Mutations in an antibody Fv against a bacterial transcriptional regulator

The target is a bacterial transcriptional regulator: MKARIGIASEELVRKYILDISGGKIKHVEGMPNIWFTSLTELSQVLTNDNIKLLNMLSHERSNSVVKLAEITDRSVEELSISIEKLTSKGFVRIEICGNEERLTAIYTSFEFLVGKELETIL

The starting Fv, numbered sequentially along each of its VH and VL chains, is: VH: QVQLQESGAGLVKPSETLSLTCGVAGGLLLLLHYSWIRQPPGKGLEWIGEIASYGRTNYNPSLKSRVTISVDTSKSQFSLKLSSVTAADTAVYYCARQEFLPGSDPNFVYWGQGTLVTVSS VL: DIQMTQSPSILSASVGDRVTITCRASQSIFTDLAWYQQKPGKAPTLVIYDAFNLYSGVPSRFSGTESGTEFTLTISSLQPDDFATYYCQQKEDLPLTFGQGTKLEIK

Computed backbone of the complex, before any changes:
Amino acid sequence: MKARIGIASEELVRKYILDISGGKIKHVEGMPNIWFTSLTELSQVLTNDNIKLLNMLSHERSNSVVKLAEITDRSVEELSISIEKLTSKGFVRIEICGNEERLTAIYTSFEFLVGKELETIL
Amino acid sequence: QVQLQESGAGLVKPSETLSLTCGVAGGLLLLLHYSWIRQPPGKGLEWIGEIASYGRTNYNPSLKSRVTISVDTSKSQFSLKLSSVTAADTAVYYCARQEFLPGSDPNFVYWGQGTLVTVSS
Amino acid sequence: DIQMTQSPSILSASVGDRVTITCRASQSIFTDLAWYQQKPGKAPTLVIYDAFNLYSGVPSRFSGTESGTEFTLTISSLQPDDFATYYCQQKEDLPLTFGQGTKLEIK
């Protein structure tokens, strides 16, 4: 599933999200559904390693941090931090089933919208 | 079903260390943070600090010099030690778990019942 | 530290009233605000998260709004079960901080 990622100034992004969340405006199809306030912020979340994690999660019916650590030979701490960032931005969903966490990738491919035209529509 | 339960001594002498344990039925989860929050009688809530099950901590700067939060994953427990207590540390102490909600950063969804700790001679 | 200031400290109201509790942040906290309800002798329970969203099982008479750094919790028609103390809490920055509380009492 494809994410539409918008990159715009913090002021514009915050106002748009507040207006959507508060019901002042409705989401228009084709508008970004995930937002970053800079390319720097984007690069800290959508690293090559994190994109690989999303692809791995999309090919598994359910995954745990422990299984991902075994497959990738990465520490549980490092993976947990990366997954927390991805979840807070809306790329991963965490479901708690009994006493385990089940991870689902929401998006595995990305479309980026940035520049003056996006800011005008905002 | 997640249940959190505080335990420890309800009476602590001034200048000593307050020590509490929170048992987490169902086990500690890797992607969730576990917090201690306190409430002096008749007053509001104060966040003390948090720990991830892999050991990373964050403390309220107002208490940082006196606080230690630790985790024992084999016992599904995390603990609080607050050193050099005074009467101002008398409070109901809660353990709580933050949980991801749809499209949101974690929120305090599950709380223990709370345990009163009195600091008195 | 981000300070959260609630008003009023005590609110007297009758069943059926519309009540509004206000919480002001000392700086921008975006949507990173939650509302909790606490009854005497009990732990707090989540009511609203991210300023606007009802937690599962919370009645639709509860709602949240935002205007800049001001947040409100509104109960559209007060029920007996709603008499409690309410706390706002910000999660924009550490340390996590709570408002001092608003006690909602029967008039």
């Amino acid at each position: 599933m494809k994410a539409r990622i918008g990159i715009a100034s913090e002021e514009l992004v915050r106002k748009y999200i507040l207006d959507i969340s508060g019901g002042k405006i409705k989401h228009v199809e084709g508008m970004p559904n995930i937002w970053f306030t800079s390319l720097t912020e984007l690069s800290q979340v959508l690293t090559n390693d994190n994109i690989k994690l999303l692809n791995m999660l999309s090919h598994e019916r359910s995954n745990s941090v422990v299984k991902l650590a075994e497959i990738t030979d990465r520490s549980v701490e490092e993976l947990s931090i990366s997954i927390e960032k991805l979840t807070s931005k809306g790329f991963v969903r965490i479901e708690i089933c009994g006493n385990e966490e089940r991870l689902t990738a929401i998006y595995t491919s990305f479309e980026f919208l940035v520049g003056k035209e996006l800011e005008t529509i905002l | 079903q997640v249940q959190l339960q505080e335990s420890g001594a309800g009476l602590v002498k001034p200048s000593e260390t307050l020590s509490l344990t929170c048992g987490v039925a169902g086990g500690l989860l890797l992607l969730l943070h576990y917090s201690w929050i306190r409430q002096p009688p008749g007053k509001g809530l104060e966040w003390i600090g948090e720990i991830a099950s892999y050991g990373r901590t964050n403390y309220n700067p107002s208490l940082k010099s006196r606080v230690t939060i630790s985790v024992d994953t084999s016992k599904s427990q995390f603990s609080l030690k607050l050193s050099s207590v005074t009467a101002a540390d008398t409070a109901v102490y809660y353990c709580a778990r933050q949980e991801f909600l749809p499209g949101s950063d974690p929120n305090f969804v599950y709380w223990g019942q709370g345990t009163l700790v009195t600091v008195s001679s | 530290d981000i300070q959260m200031t609630q008003s009023p400290s005590i609110l007297s109201a009758s069943v059926g009233d519309r009540v509004t509790i206000t919480c002001r942040a000392s700086q921008s906290i975006f949507t990173d605000l939650a509302w909790y309800q606490q009854k005497p002798g009990k732990a707090p329970t989540l009511v609203i998260y991210d300023a606007f969203n009802l937690y599962s099982g919370v009645p639709s008479r509860f709602s949240g709004t935002e205007s800049g750094t001001e947040f409100t919790l509104t109960i559209s028609s007060l029920q007996p079960d709603d008499f409690a103390t309410y706390y706002c809490q910000q999660k924009e920055d550490l340390p996590l901080t709570f408002g001092q509380g608003t006690k909602l009492e029967i008039k």

All structures and binding outcomes described here are computed predictions, not measurements.

The first step puts tryptophan in place of VH Phe100 and tyrosine in place of VL Phe30. The prediction is an improvement, and the variant becomes the incumbent, the design on which further mutations are made. In CDR-H3, VH Trp100 covers the same target residues as phenylalanine: Glu84, Thr87 and Ile94. In CDR-L1, VL Tyr30 stays against target Arg14 but trades Ile17 and Leu18 for a hydrogen bond to Glu10. Neither mutation can be credited alone.

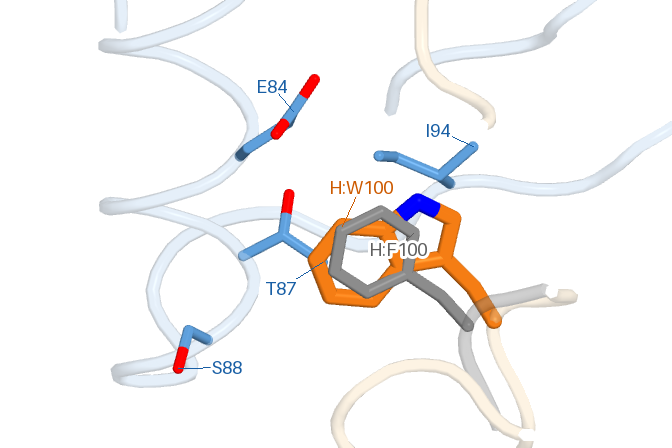
Tryptophan (orange) in place of VH Phe100 (gray), with target Glu84, Thr87, Ser88 and Ile94 (blue). Here and below, any dashes link polar atoms that lie close in one sampled model; only those that persist from model to model count as bonds in the text.

The next step restores both phenylalanines and puts glycine in place of VH Leu29 and asparagine in place of VH Asp105. Set against the incumbent, this is a weaker predicted binder. VH Leu29 lies across target Ile96, Asn99 and Glu101, whereas glycine, lacking a side chain, only grazes Glu101. VH Asn105 loses the hydrogen bond to target Ser88. The missing leucine is a plausible cause.

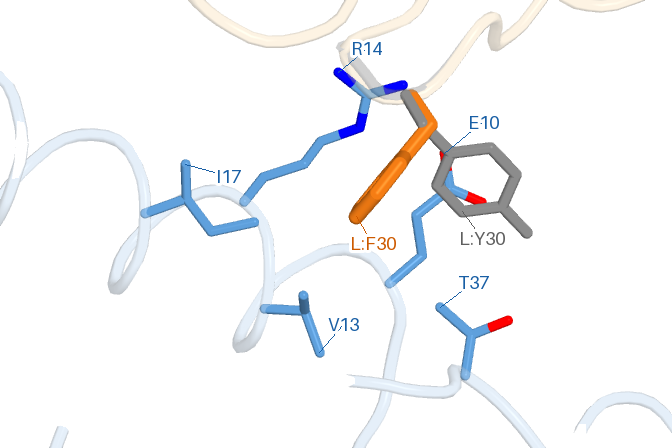
Phenylalanine in place of VL Tyr30, with target Glu10, Val13 and Arg14.

Tryptophan in place of VH Leu31, valine in place of VH Arg56 and glutamate in place of VL Tyr30 are predicted to reduce affinity greatly. No reliable binding pose emerges, so the new contacts are unknown. VH Leu31 normally nestles among target Val65, Ser80, Ile83, Ile94 and Glu101, where tryptophan may be too large, and VL Glu30 might repel target Glu10.

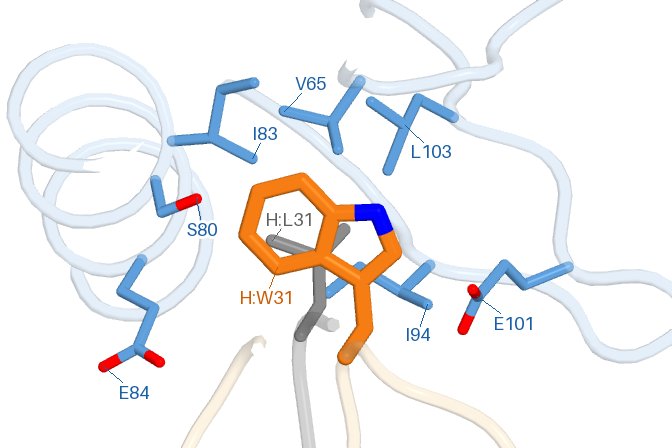
Tryptophan in place of VH Leu31, with target Val65, Ile83 and Ile94.

Within VH, glycine in place of Leu29, isoleucine in place of Leu30 and phenylalanine in place of both Leu32 and Trp100 are expected to weaken binding. Glycine again forfeits the leucine's packing, although VH Phe32 reaches target Ile96 and Asn99. VH Ile30 still meets target Val65 and Val76, but the backbone hydrogen bonds from this CDR-H1 loop to target Glu101 disappear.

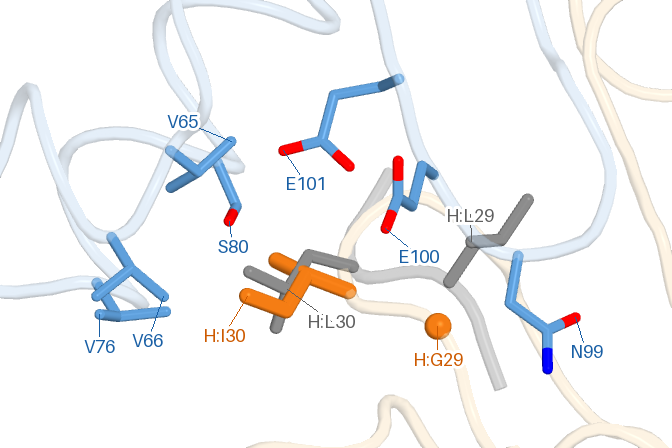
Isoleucine in place of VH Leu30 and glycine in place of VH Leu29, with target Val65, Val76, Asn99 and Glu101.

With tyrosine in place of VH Arg56, glutamine in place of VL Tyr30 and methionine in place of VL Thr31, modelled affinity declines. VH Tyr56 gives up target Ile81, VL Gln30 hydrogen-bonds to target Arg14 instead of Glu10, and VL Met31 touches target Ser21 instead of Leu18. Losing the aromatic ring at VL position 30 may contribute.

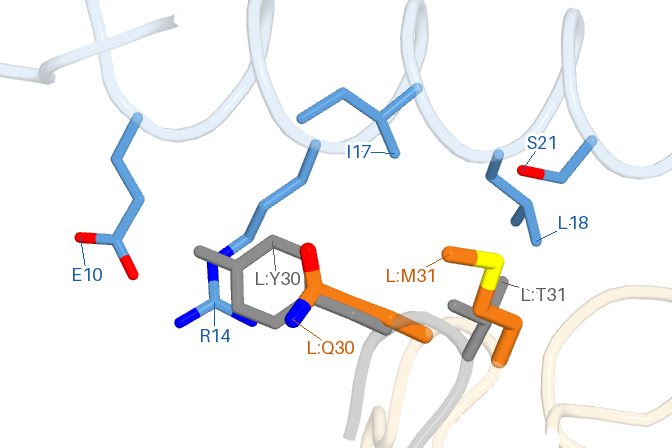
Glutamine in place of VL Tyr30 and methionine in place of VL Thr31, with target Glu10, Arg14, Leu18 and Ser21.

Isoleucine in place of VH Gly26, phenylalanine in place of VH Leu32 and glutamate in place of VH Asp105 amount to a large predicted setback. VH Ile26 loses a backbone hydrogen bond to target Asn99, VH Phe32 adds target Ile94, and VH Glu105 keeps the bond to target Ser88. The whole pose shifts, and VH Leu30 leaves target Val65 and Val76, suggesting that the added bulk is poorly accommodated.

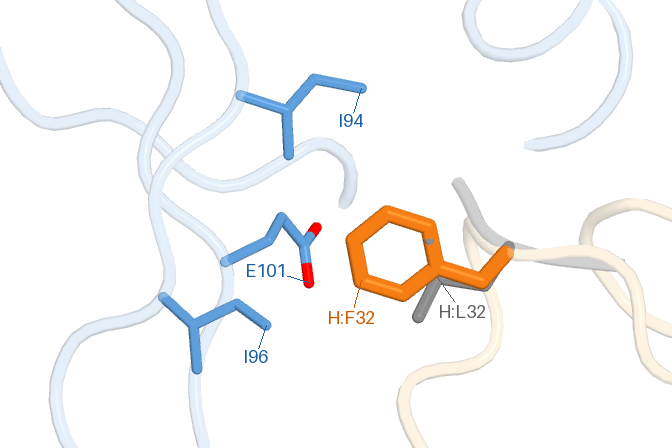
Phenylalanine in place of VH Leu32, with target Ile94, Ile96 and Glu101.

The variant with phenylalanine in place of both VH Trp100 and VL Tyr30, and arginine in place of VL Glu92, is a stronger predicted binder and becomes the incumbent. In CDR-L3, VL Glu92 has no stable partner in the outgoing design, whereas arginine forms a salt bridge with target Glu10. VL Phe30 exchanges its predecessor's hydrogen bond for added packing against target Val13 and Thr37, and VH Phe100 adds target Ser88. Both phenylalanines are reversions, so the gain over the starting Fv belongs to the charge reversal.

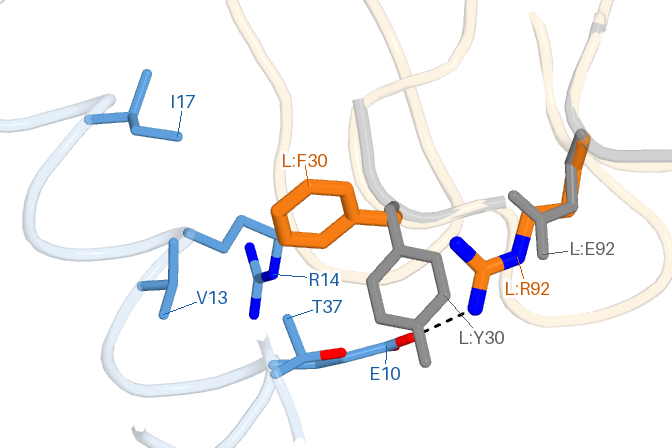
Phenylalanine in place of VL Tyr30 and arginine in place of VL Glu92, with target Glu10, Val13, Arg14 and Thr37.

Tyrosine in place of VH Leu30, arginine in place of VH Gln98 and isoleucine in place of VL Thr31 are predicted to preserve affinity, and the incumbent stands. VH Tyr30 extends from target Val76 to Val65 and Val66, VL Ile31 settles against target Arg14, and VH position 98 still has no steady partner. The extra contact brings no evident net benefit.

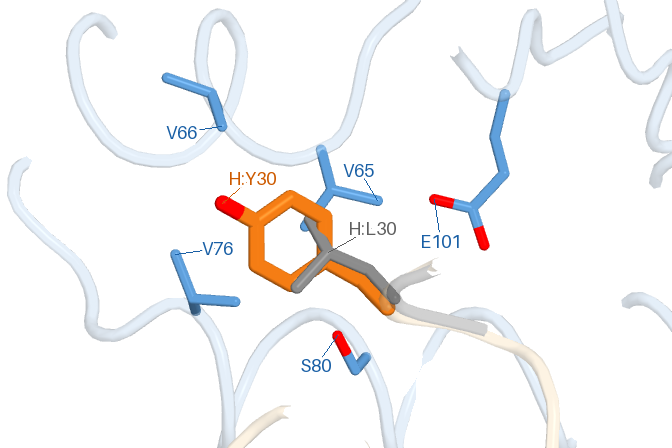
Tyrosine in place of VH Leu30, with target Val65, Val66 and Val76.

Histidine in place of VH Tyr54, arginine in place of VH Ser104 and leucine in place of VH Asp105 are expected to weaken binding sharply. In CDR-H2, histidine remains against target Glu77 and Ser80. CDR-H3, however, loses its hydrogen bonds to target Ser88, and VH Arg104 brings a positive charge close to target Lys89, which probably repels it. Packing around target Glu84 also recedes.

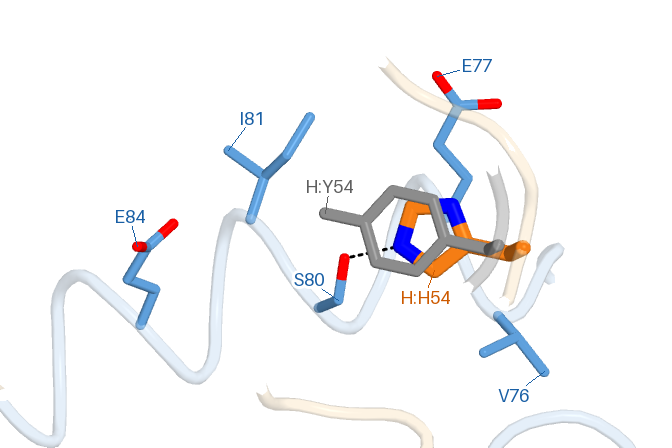
Histidine in place of VH Tyr54, with target Glu77, Ser80 and Glu84.

With histidine in place of VH Gly26, tyrosine in place of VH Ser104 and threonine in place of VL Phe52, computed affinity declines steeply. VH His26 remains peripheral, and VL Thr52 swaps hydrophobic packing for a hydrogen bond to target Ser21. VH Tyr104 spreads over target Thr87, Ser88, Gly90 and Ile106 but loses the backbone bond to Ser88. Packing on target Glu84 again recedes, so a large residue at VH position 104 may unseat its neighbours.

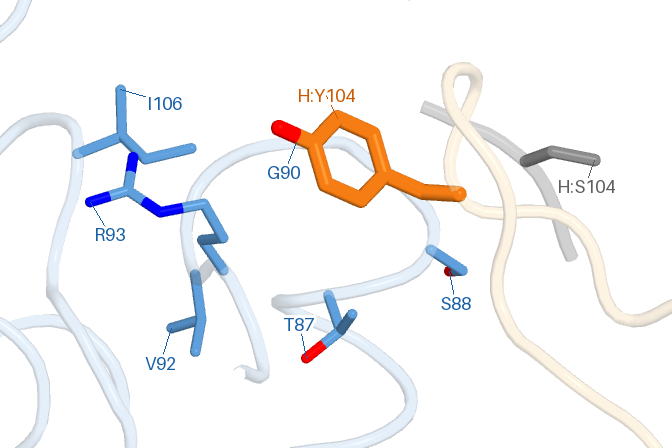
Tyrosine in place of VH Ser104, with target Thr87, Ser88, Gly90 and Ile106.

Tyrosine in place of VH Leu30 is next combined with isoleucine, valine and threonine in place of VL Thr31, Ala51 and Phe52, respectively. The result is a predicted improvement and a new incumbent. VH Tyr30 again covers target Val65, Val66 and Val76. VL Ile31 now rests on target Ile17 and Leu18, and VL Val51 reaches Leu18 where alanine does not. Together they cover the hydrophobic helix surface vacated by VL Phe52, while VL Thr52 hydrogen-bonds to target Ser21. Only the valine is previously untried, but the gain may depend on the combination.

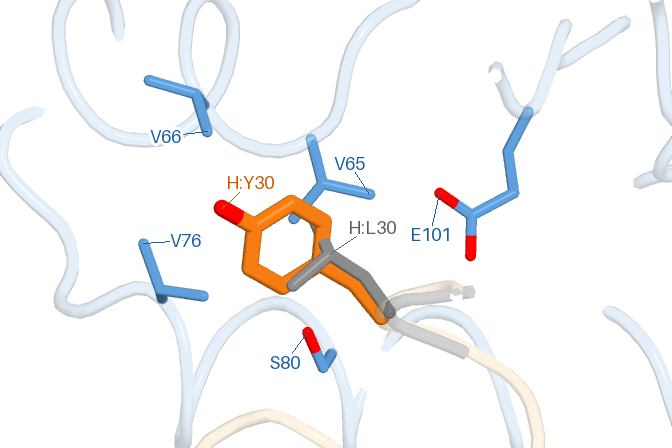
Tyrosine in place of VH Leu30, with target Val65, Val66, Val76 and Glu101.

The variant with asparagine in place of VH Asp105, phenylalanine in place of VL Thr52 and lysine in place of VL Arg92 is an equivalent predicted binder and is not retained. Asparagine keeps the bond to target Ser88, and phenylalanine trades the bond to target Ser21 for contact with Leu18. Lysine loses the salt bridge to target Glu10, hinting that removing the original glutamate may matter more than forming that bridge.

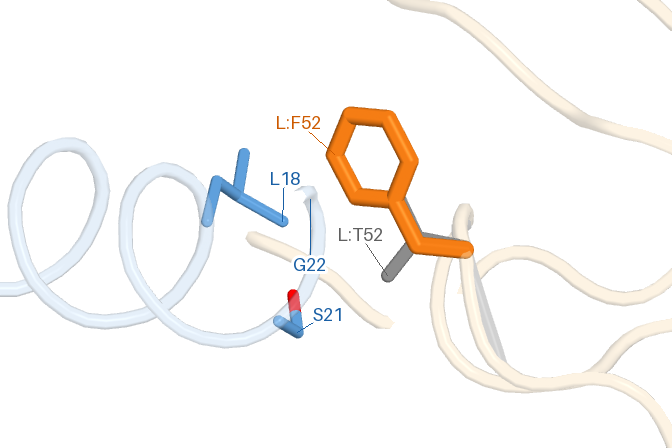
Phenylalanine in place of VL Thr52, with target Leu18, Ser21 and Gly22.

Asparagine in place of VH Tyr54, with leucine, tyrosine and lysine in place of VL Ile31, Asp50 and Arg92, is predicted to reduce affinity greatly. VL Leu31 keeps its hydrophobic contacts, VL Tyr50 hardly reaches the target, and lysine again lacks the salt bridge. The likelier cause is VH Asn54, which only brushes target Glu77 where the tyrosine ring lies against Glu77 and Ser80. VH packing on target Val65, Glu84 and Ser88 also thins.

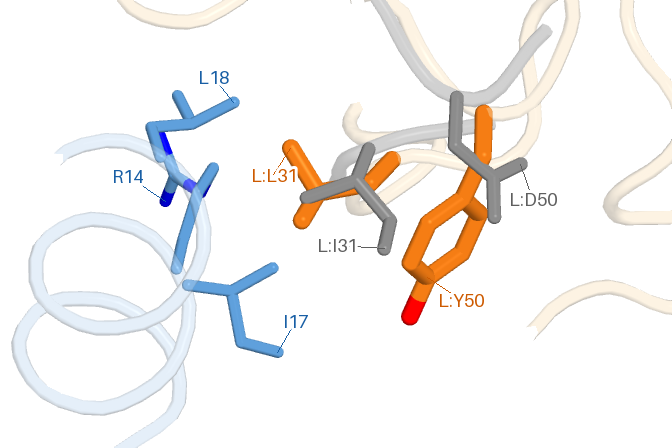
Leucine in place of VL Ile31 and tyrosine in place of VL Asp50, with target Arg14, Ile17 and Leu18.

Lysine, valine and alanine in place of VH Gly26, Leu29 and Tyr30, with valine in place of VL Ile31, are expected to leave binding about as it is, and the incumbent stays. VH Ala30 surrenders the packing on the target's valines, and the loop's backbone bonds to target Glu101 are lost. VH Lys26 may compensate through contact with target Gly98 and a backbone bond to Asn99. VH Val29 still holds target Ile96 and Asn99, and VL Val31 keeps target Leu18.

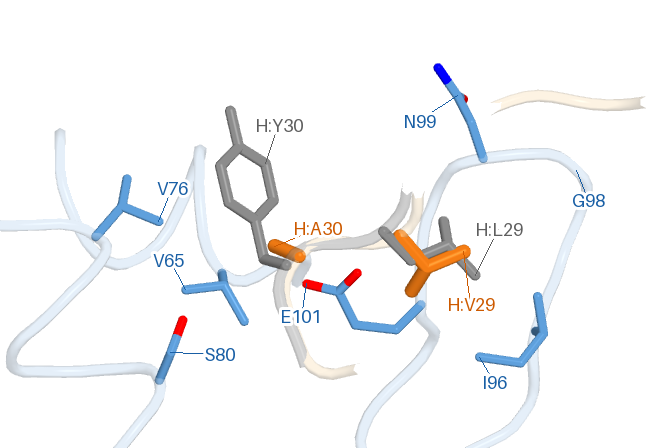
Valine in place of VH Leu29 and alanine in place of VH Tyr30, with target Val65, Ile96, Asn99 and Glu101.

With phenylalanine in place of VH Leu29, asparagine in place of VL Ser28 and arginine in place of VL Phe30, predicted affinity declines. VH Phe29 reproduces the leucine's contacts, and VL Asn28 gains hydrogen bonds to target Glu10 and Arg14. VL Arg30, however, abandons target Val13, Arg14 and Thr37, keeping only Glu10, whose salt bridge with VL Arg92 breaks. The new polar bonds apparently cannot replace the ring.

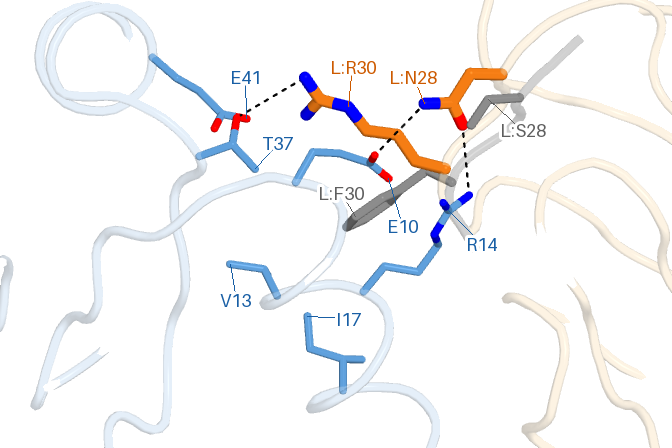
Arginine in place of VL Phe30 and asparagine in place of VL Ser28, with target Glu10, Val13, Arg14 and Thr37.

Lysine in place of VH Leu31, histidine in place of VH Tyr54 and arginine in place of VH Phe100 make a large predicted setback. Of their predecessors' target contacts, lysine keeps only Glu101 and arginine only Thr87, while histidine moves to target Val65 and Val76. Charged side chains probably suit the hydrophobic surface around target Ile83 and Ile94 poorly, and new polar bonds to Glu84 do not rescue the variant.

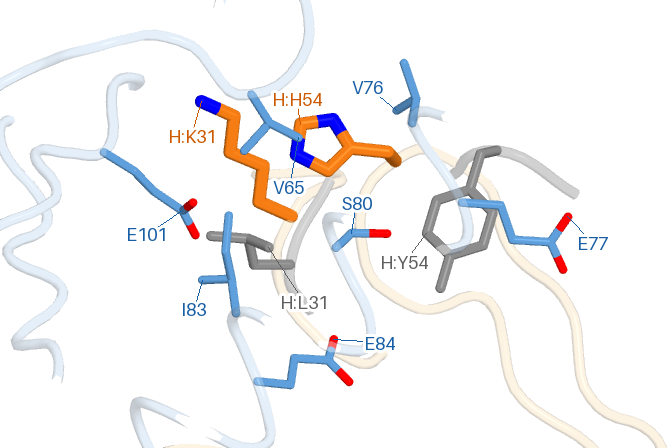
Lysine in place of VH Leu31 and histidine in place of VH Tyr54, with target Val65, Val76, Ile83 and Glu101.

The best design therefore differs from the start by VH Tyr30 and VL Ile31, Val51, Thr52 and Arg92. It is predicted to bind far better than the starting Fv, through a confidently modelled interface. Its sequence is: VH: QVQLQESGAGLVKPSETLSLTCGVAGGLLYLLHYSWIRQPPGKGLEWIGEIASYGRTNYNPSLKSRVTISVDTSKSQFSLKLSSVTAADTAVYYCARQEFLPGSDPNFVYWGQGTLVTVSS VL: DIQMTQSPSILSASVGDRVTITCRASQSIFIDLAWYQQKPGKAPTLVIYDVTNLYSGVPSRFSGTESGTEFTLTISSLQPDDFATYYCQQKRDLPLTFGQGTKLEIK

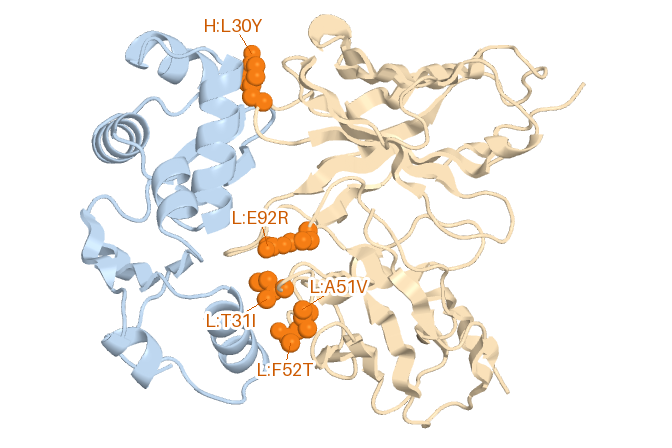
The final complex, with the target pale blue, the Fv pale orange and the side chains that differ from the start as orange spheres.

In VH, the predictions favor Leu31 among target Val65, Ile83 and Ile94, an aromatic residue at position 100 against target Thr87 and Ile94, and Tyr54 against target Glu77 and Ser80. They also favor a hydrophobic side chain at VH position 29 and hydrogen bonds from VH positions 33 and 105 to target Glu84 and Ser88, while VH position 30 appears tolerant. In VL, they favor an aromatic ring at position 30 beside target Arg14, aliphatic residues at positions 31 and 51 over target Leu18 alongside VL Thr52, and a basic residue over glutamate at position 92.

Because the mutations come in groups, most individual preferences remain inferences. With that limit, the predictions argue against glycine at VH position 29, tryptophan or lysine at VH position 31, arginine at VH position 100, large residues at VH position 104, and polar, non-aromatic replacements for VL Phe30.